Scientist: How does this nanobody sit on its target, a DM2 domain-containing protein from Vitrella brassicaformis?

Target: MAAAAAAKKVGGLHKAMQLSPALASFMGRKQASRIDVNKAIWAHIKQNNLQKEKELRTILPDAQLKPLLSDREELNMFELPRELNKHFTKLPEADK

Starting design: QVQLQESGGGLVQAGGSLRLSCAASGRTSSLYAVGWFRQAPGKEREFVAAVNLIIGTTYYADSVKGRFTISRDNAKNTVFLQMNSLKPEDTAVYYCAGVTITDDDNVPAGEIYWGKGTQVTVSS

This is the structural model for those sequences.
Amino acid sequence: MAAAAAAKKVGGLHKAMQLSPALASFMGRKQASRIDVNKAIWAHIKQNNLQKEKELRTILPDAQLKPLLSDREELNMFELPRELNKHFTKLPEADK
Amino acid sequence: QVQLQESGGGLVQAGGSLRLSCAASGRTSSLYAVGWFRQAPGKEREFVAAVNLIIGTTYYADSVKGRFTISRDNAKNTVFLQMNSLKPEDTAVYYCAGVTITDDDNVPAGEIYWGKGTQVTVSS
């Protein structure tokens, strides 16, 4: 179909990805986009007050986040994408 | 790859204001966060402010809270740093930095991209 052949590429942030077992357990599903995972991770961080008191860009992972973040006791928000990226795998090429 | 270009630096008297811009180009849809850092002569580069582009939250160093404001214009891929009530100790080269969240061939996840810096000089 011409529309499907010219279909917009799903943006990198919205493309569904296979999740590692640890991340899937956190998310409650086996697949999600990078943006959905990042939003869920940050919702968890804020809801549980996991930011350092005088340095809000510093994350203090709890027991639920540590398996996703290499068991770090703290990390800078700028380090988060590299740590989370370890938990994504591209889905197999879809049937055409 | 992402390119960042700062602008808006200059010389200003204490108590004055400047607005810095950080224009992003290239594969900017992959940006997760943008921040401002500064480095005075003989000192280590230090954090100033950042914005999380996913959730919109902003972050500030204690030394600039209440005086500096970071904001963004998504339509132009530009992040701003409004600097009010400037002090001589704010004198530094200001750098824009961005970090990505996609594992694109040209924009690796977690890479930090730096601009070349813009000088801010605050005279007393």
């Amino acid at each position: 179909m011409a529309a499907a052949a010219a279909a917009k590429k799903v943006g990198g942030l919205h493309k569904a990805m296979q999740l590692s077992p640890a991340l899937a357990s956190f998310m409650g599903r086996k697949q999600a986009s990078r943006i959905d995972v990042n939003k869920a991770i940050w919702a968890h961080i804020k809801q549980n007050n996991l930011q350092k008191e005088k340095e809000l860009r510093t994350i203090l992972p709890d027991a639920q986040l540590k398996p996703l973040l290499s068991d770090r006791e703290e990390l800078n928000m700028f380090e988060l994408p590299r740590e989370l990226n370890k938990h994504f795998t591209k889905l197999p090429e879809a049937d055409k | 790859q992402v390119q960042l270009q700062e602008s808006g630096g200059g010389l200003v008297q204490a108590g004055g204001s400047l607005r810095l811009s950080c224009a992003a180009s290239g594969r900017t849809s992959s940006l997760y966060a943008v921040g401002w850092f500064r480095q005075a002569p003989g000192k280590e580069r230090e954090f100033v402010a950042a914005v999380n582009l996913i959730i919109g939250t902003t972050y500030y160093a204690d030394s600039v809270k209440g005086r500096f404001t970071i904001s963004r214009d998504n339509a132009k891929n530009t992040v701003f740093l409004q600097m009010n009530s400037l002090k001589p100790e704010d004198t530094a080269v200001y750098y824009c930095a961005g970090v990505t969240i996609t594992d694109d061939d040209n924009v690796p996840a977690g890479e930090i991209y730096w601009g070349k810096g813009t000088q801010v000089t605050v005279s007393s």

Colleague: CDR1 and CDR2 cover the target's helical residues Trp42 and Met77, while CDR3 reaches from its Gly12 and Leu13 to Phe78, Arg82 and Asn85. Numbering is sequential along each chain, not by an antibody scheme. All structures and outcomes here are computed, and none is measured. Each step mutates the parent, the best design so far.

Scientist: What does V99D do? In CDR3, Val99 rests against the target's Phe78.

Colleague: It ranks far lower, with no reliable pose. Burying a charge against an aromatic ring is probably costly.

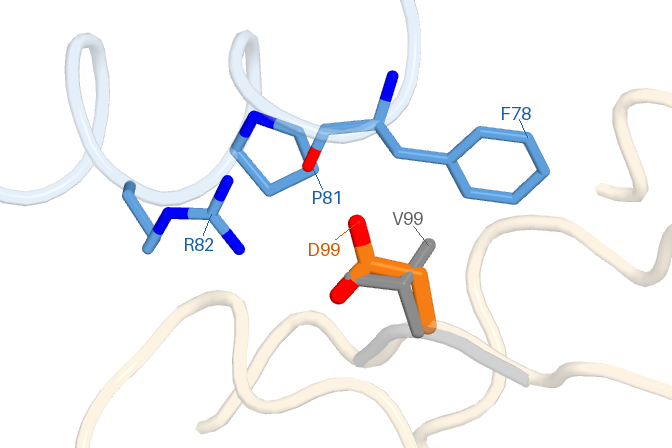
V99D near the target's Phe78, Pro81 and Arg82, with old side chains gray, new ones orange and target residues blue. In every panel, a dashed line is a polar contact in that particular model; a bond that most other predictions lack is treated as absent in the text.

Scientist: And Y32F/N52V? CDR1's Tyr32 touches the target's Asn38, Met77 and Pro81 and hydrogen-bonds to Trp42; CDR2's Asn52 meets Met77.

Colleague: Predicted binding is weaker. Both new residues touch Trp42 but leave Met77. Phenylalanine lacks the hydroxyl for that hydrogen bond, which may matter, though either mutation could be responsible.

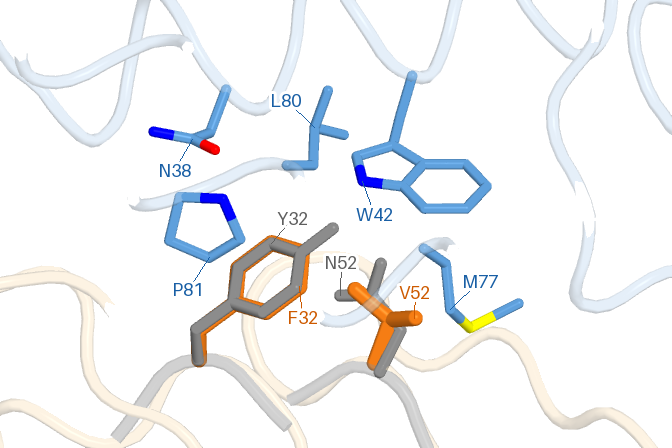
Y32F/N52V beside the target's Trp42, Met77 and Pro81.

Scientist: What about Y32D/V99I, changing that tyrosine and the valine on the target's Phe78?

Colleague: The pair ranks far lower, and the model cannot place the binder with confidence. Swapping a large ring for a short, charged group seems the harsher change, but isoleucine may contribute.

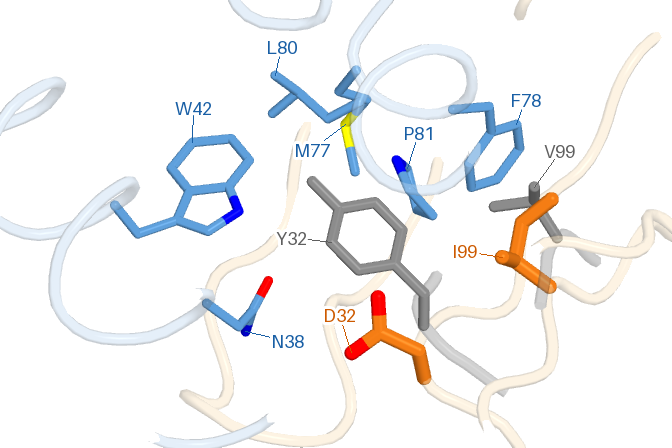
Y32D/V99I with the target's Trp42, Phe78 and Pro81.

Scientist: Suppose Y32H alone replaces the tyrosine bonded to the target's Trp42?

Colleague: It is predicted to bind more weakly. Of tyrosine's partners, His32 keeps only Pro81, so the smaller ring probably cannot span the site.

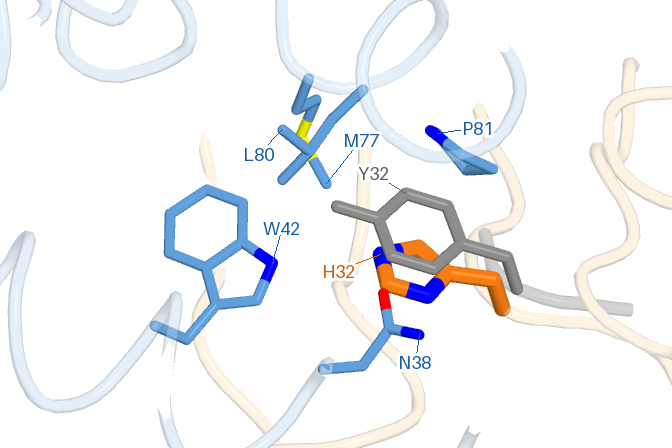
Y32H near the target's Asn38, Trp42, Met77 and Pro81.

Scientist: How does I54L/Y59H fare in CDR2? Ile54 only grazes the target, around Ile35 and Asn38, while Tyr59 lies against its Leu56, Arg57 and Met77.

Colleague: It ranks lower. Leu54 settles against Ile35 and Asn38. His59 keeps Met77, reaches the target's Trp42 and hydrogen-bonds to its Gln51, but gives up Leu56 and Arg57. Losing those loop contacts may outweigh the gains.

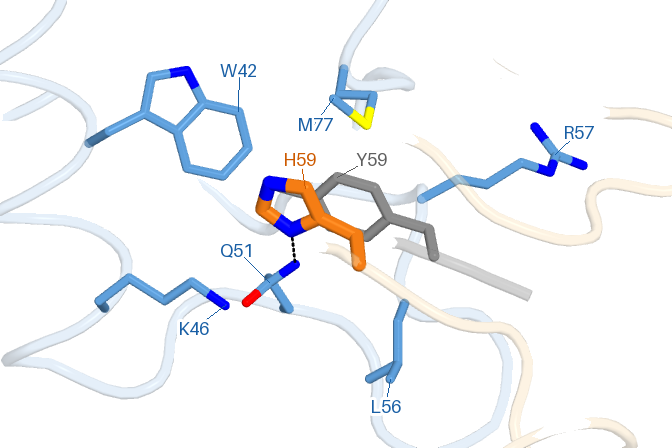
Y59H among the target's Trp42, Gln51, Leu56, Arg57 and Met77.

Scientist: And Y59F, at the same ring against the target's Leu56, Arg57 and Met77?

Colleague: That is predicted to bind more tightly and becomes the parent. Phe59 retains those partners and adds the target's Trp42. In this setting, a ring without the hydroxyl may nestle better among hydrophobic neighbors.

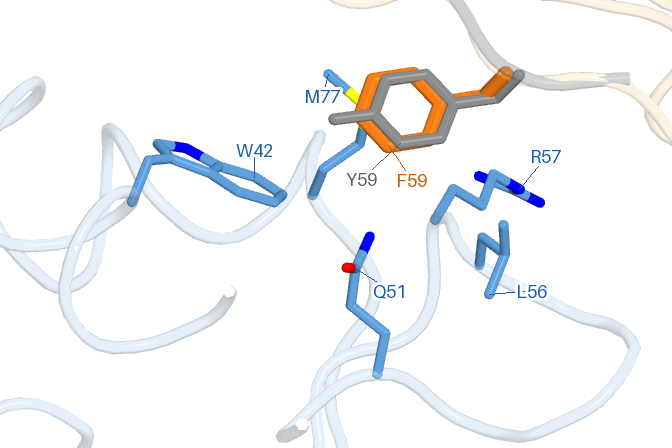
Y59F with the target's Trp42, Leu56, Arg57 and Met77.

Scientist: What happens with F59Y/T100D? Phe59 has the contacts you just described, and CDR3's Thr100 skims the target's Pro81.

Colleague: Predicted binding is far weaker. Tyr59 loses the target's Trp42 and Arg57, and the binder's Thr57 loses a hydrogen bond to the target's Lys46. Asp100 still only skims Pro81. Since this is simply the starting design plus Asp100, the size of the drop suggests that the unpaired charge adds a cost.

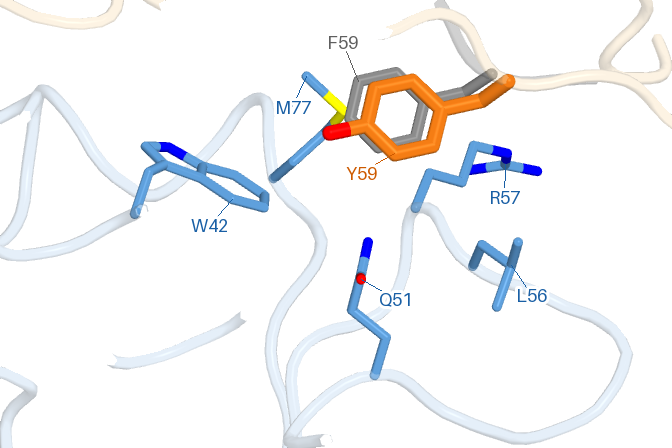
F59Y beside the target's Trp42, Leu56, Arg57 and Met77.

Scientist: Where does A109P land? Ala109, in CDR3, touches the target's Asn85.

Colleague: Lower than the parent. Pro109 touches Asn85 too, so the contacts offer no explanation. Proline's rigid backbone may suit the loop poorly.

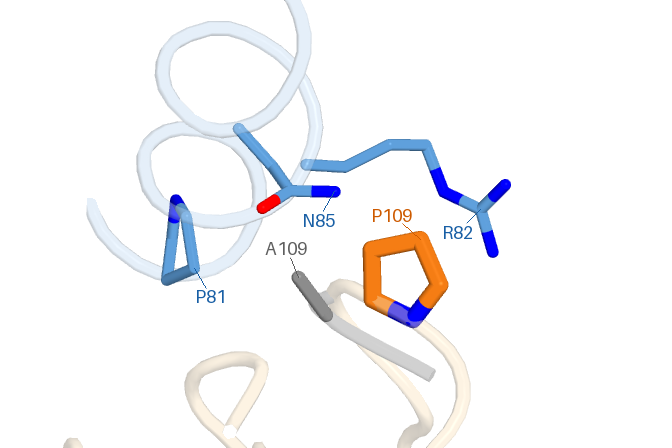
A109P near the target's Pro81, Arg82 and Asn85.

Scientist: What of N52I, replacing the asparagine next to the target's Met77?

Colleague: On this parent it ranks lower. Ile52 contacts the target's Trp42 as well as Met77, and the binder's Ile54 reaches the target's Asn38. The contacts don't account for the decline.

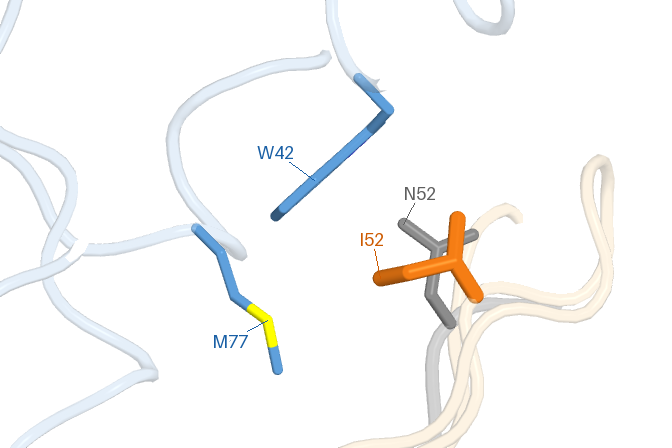
N52I with the target's Trp42 and Met77.

Scientist: And G110Y? The backbone of CDR3's Gly110 hydrogen-bonds to the target's Arg82.

Colleague: A far lower rank. Tyr110 lies against the target's Pro81 and Arg82 and bonds to its Phe78 backbone, but the original hydrogen bond goes, as does the binder's Ala109 contact with Asn85. The loop probably needs glycine's small size or flexibility here.

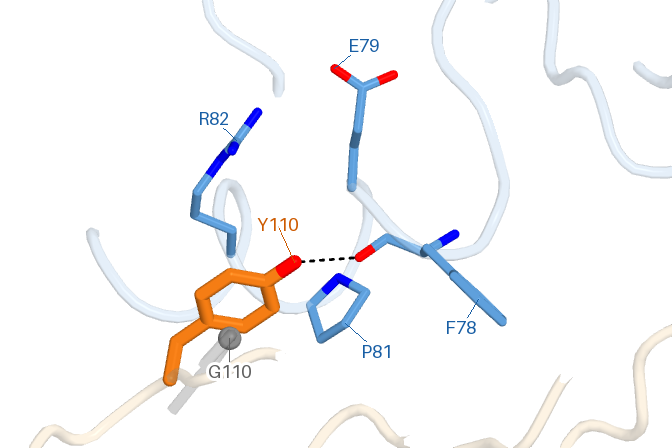
G110Y near the target's Phe78, Pro81 and Arg82, with the old binder laid onto the new pose.

Scientist: How about S29F/A109V? CDR1's Ser29 brushes the target's Leu13, and Ala109 meets its Asn85.

Colleague: The pair ranks higher and is carried forward. Val109 touches the target's Pro81 as well as Asn85, while Phe29 finds no lasting partner. The binder's Ser30, Tyr32 and Ile101 gain the target's Leu13, Leu80 and Asn38, respectively, though CDR2 sheds some contacts. Valine may fill the space better, but Phe29 could be reshaping CDR1, so the credit is unresolved.

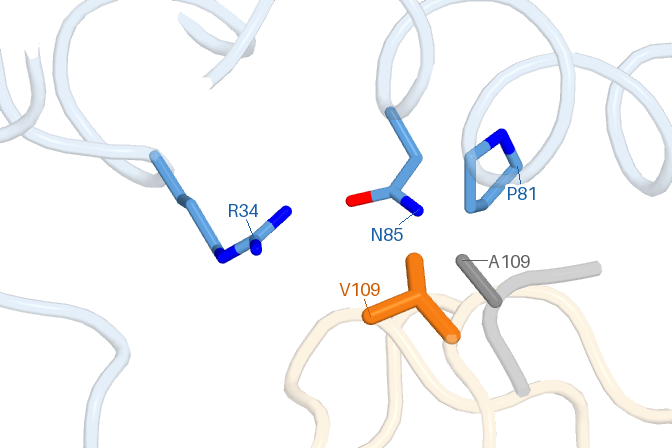
A109V near the target's Arg34, Pro81 and Asn85.

Scientist: Then T102N/V109P? CDR3's Thr102 sits against the target's Gly12 and Leu13, and Val109 against its Pro81 and Asn85.

Colleague: Binding is predicted to weaken. Asn102 lets go of Leu13, and Pro109 of Pro81. Each gives up a hydrophobic contact, and either loss could matter.

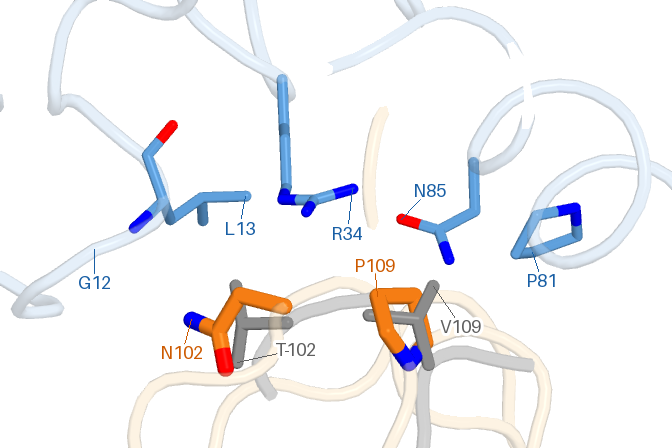
T102N/V109P with the target's Gly12, Leu13, Pro81 and Asn85.

Scientist: What comes of Y32W/F59Y? Tyr32 now bonds to the target's Trp42 and touches Leu80 and Pro81; Phe59 meets its Leu56, Arg57 and Met77.

Colleague: It ranks far lower. Tyr59 keeps phenylalanine's partners. Trp32 adds Met77 but lacks the hydrogen bond, and the binder's Ser30 leaves the target's Leu13. The bulkier ring may displace CDR1, although this pair doesn't isolate its effect.

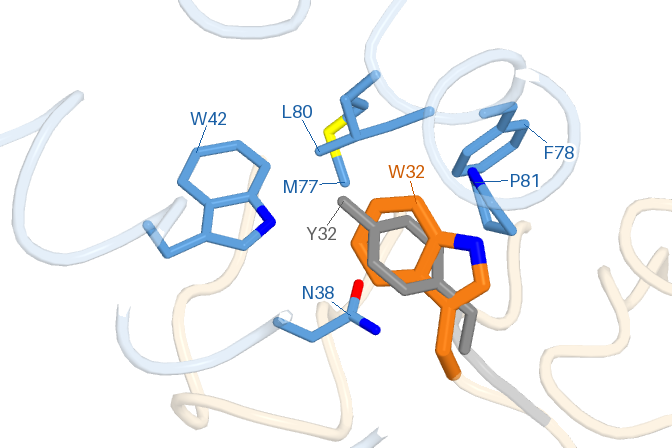
Y32W among the target's Trp42, Met77, Leu80 and Pro81.

Scientist: And N52I/F59Y? Asn52 now makes only glancing contact with the target's Trp42 and Met77, while Phe59 still meets its Leu56, Arg57 and Met77.

Colleague: Tighter binding is predicted, making this the parent. Ile52 fits against Trp42 and Met77. Tyr59 leaves Arg57 but hydrogen-bonds to the target's Gln51, and the binder's Thr57 leans on the target's Lys46. Both residues were less favored earlier, so their value seems to depend on each other or on the Phe29 and Val109 background.

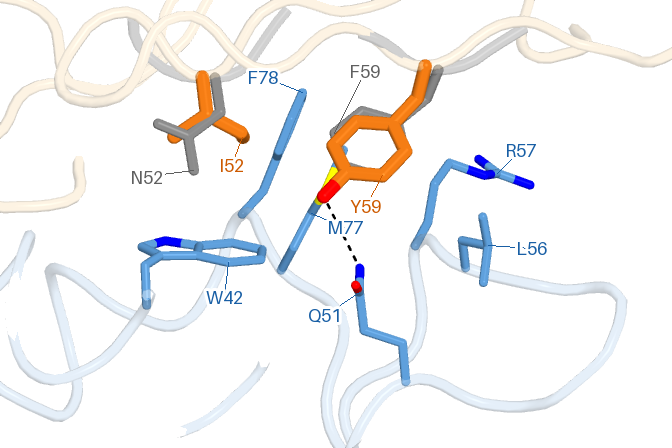
N52I/F59Y with the target's Trp42, Gln51, Leu56 and Met77.

Scientist: What does T100I do to the threonine skimming the target's Pro81?

Colleague: The design ranks lower. Ile100 gets no real purchase either. The binder's Asp105 gains a salt bridge to the target's Lys90, but its Thr102 loses the target's Gly12 and Leu13, suggesting an unhelpful shift in CDR3.

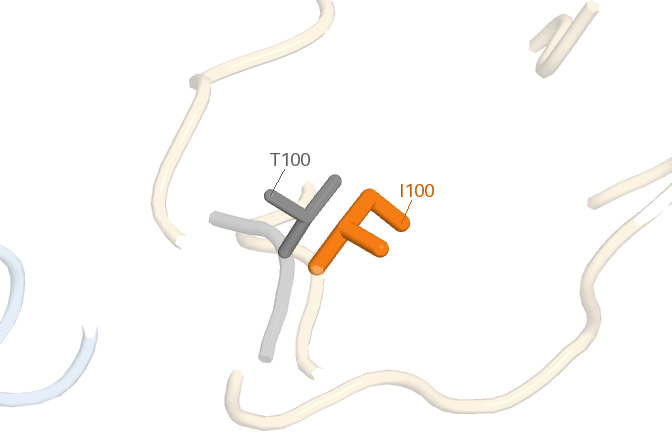
T100I, with no target residue close enough to be drawn.

Scientist: And G35D/T102H? CDR1's Gly35 lies just within reach of the target's Phe78, and Thr102 contacts its Gly12 and Leu13.

Colleague: It is predicted to bind more weakly. His102 keeps both partners, and Asp35 touches Phe78 and forms a salt bridge with the target's Arg57. However, the binder's Phe37 loses Phe78, its Ser30 loses Leu13, and its Tyr32 loses a hydrogen bond to the target's Met77 backbone. A charge crowding Phe78 may be the cause, though histidine could share the blame.

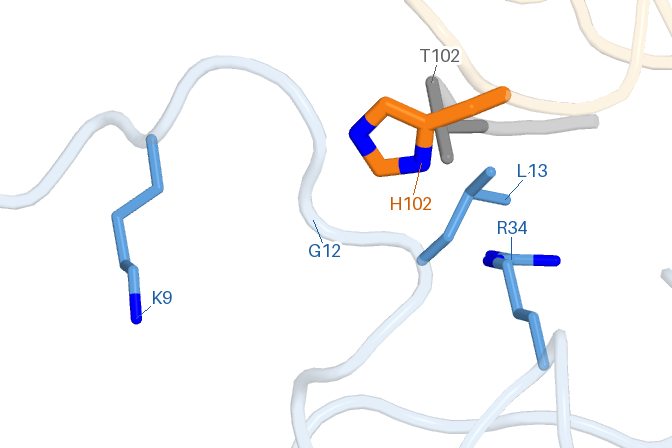
T102H near the target's Gly12, Leu13 and Arg34.

Scientist: Which design is best overall?

Colleague: The one carrying S29F/N52I/A109V, with position 59 back to tyrosine. It ranks far higher than the start, and its interface is predicted with confidence.

Final design: QVQLQESGGGLVQAGGSLRLSCAASGRTFSLYAVGWFRQAPGKEREFVAAVILIIGTTYYADSVKGRFTISRDNAKNTVFLQMNSLKPEDTAVYYCAGVTITDDDNVPVGEIYWGKGTQVTVSS

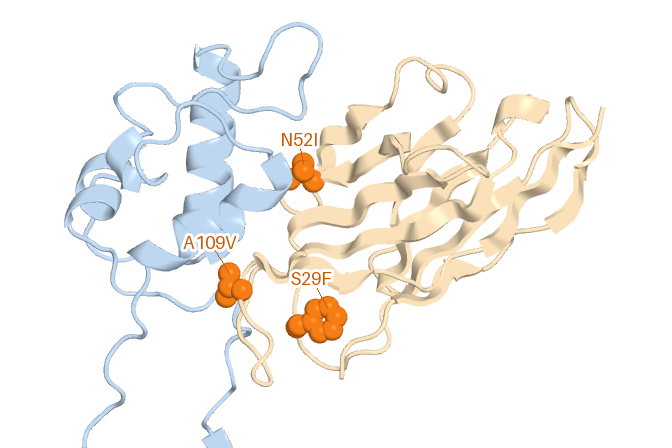
The final complex, target pale blue and binder pale orange, with side chains that differ from the start as orange spheres.

Scientist: So what does this target want from a binder?

Colleague: The predictions favor hydrophobic cover for its Trp42, Met77, Phe78 and Pro81, with well-placed hydrogen bonds. On the binder, that means tyrosine at 32, bonding to the target's Trp42 and Met77 backbone, and valine at 99, joining Ala33, Phe37 and Ala50 around the target's Phe78. Position 59 suits phenylalanine or tyrosine, depending on context, with tyrosine favored alongside Ile52. In CDR3, the predictions favor threonine at 100 and 102, valine at 109 (seen only together with Phe29), and glycine at 110 for the backbone bond to the target's Arg82.

They disfavor aspartate near the hydrophobic patch, proline at 109, bulk at 110 and every replacement tried for Tyr32. Extra contacts, even salt bridges, do not ensure tighter predicted binding, especially when established ones are lost.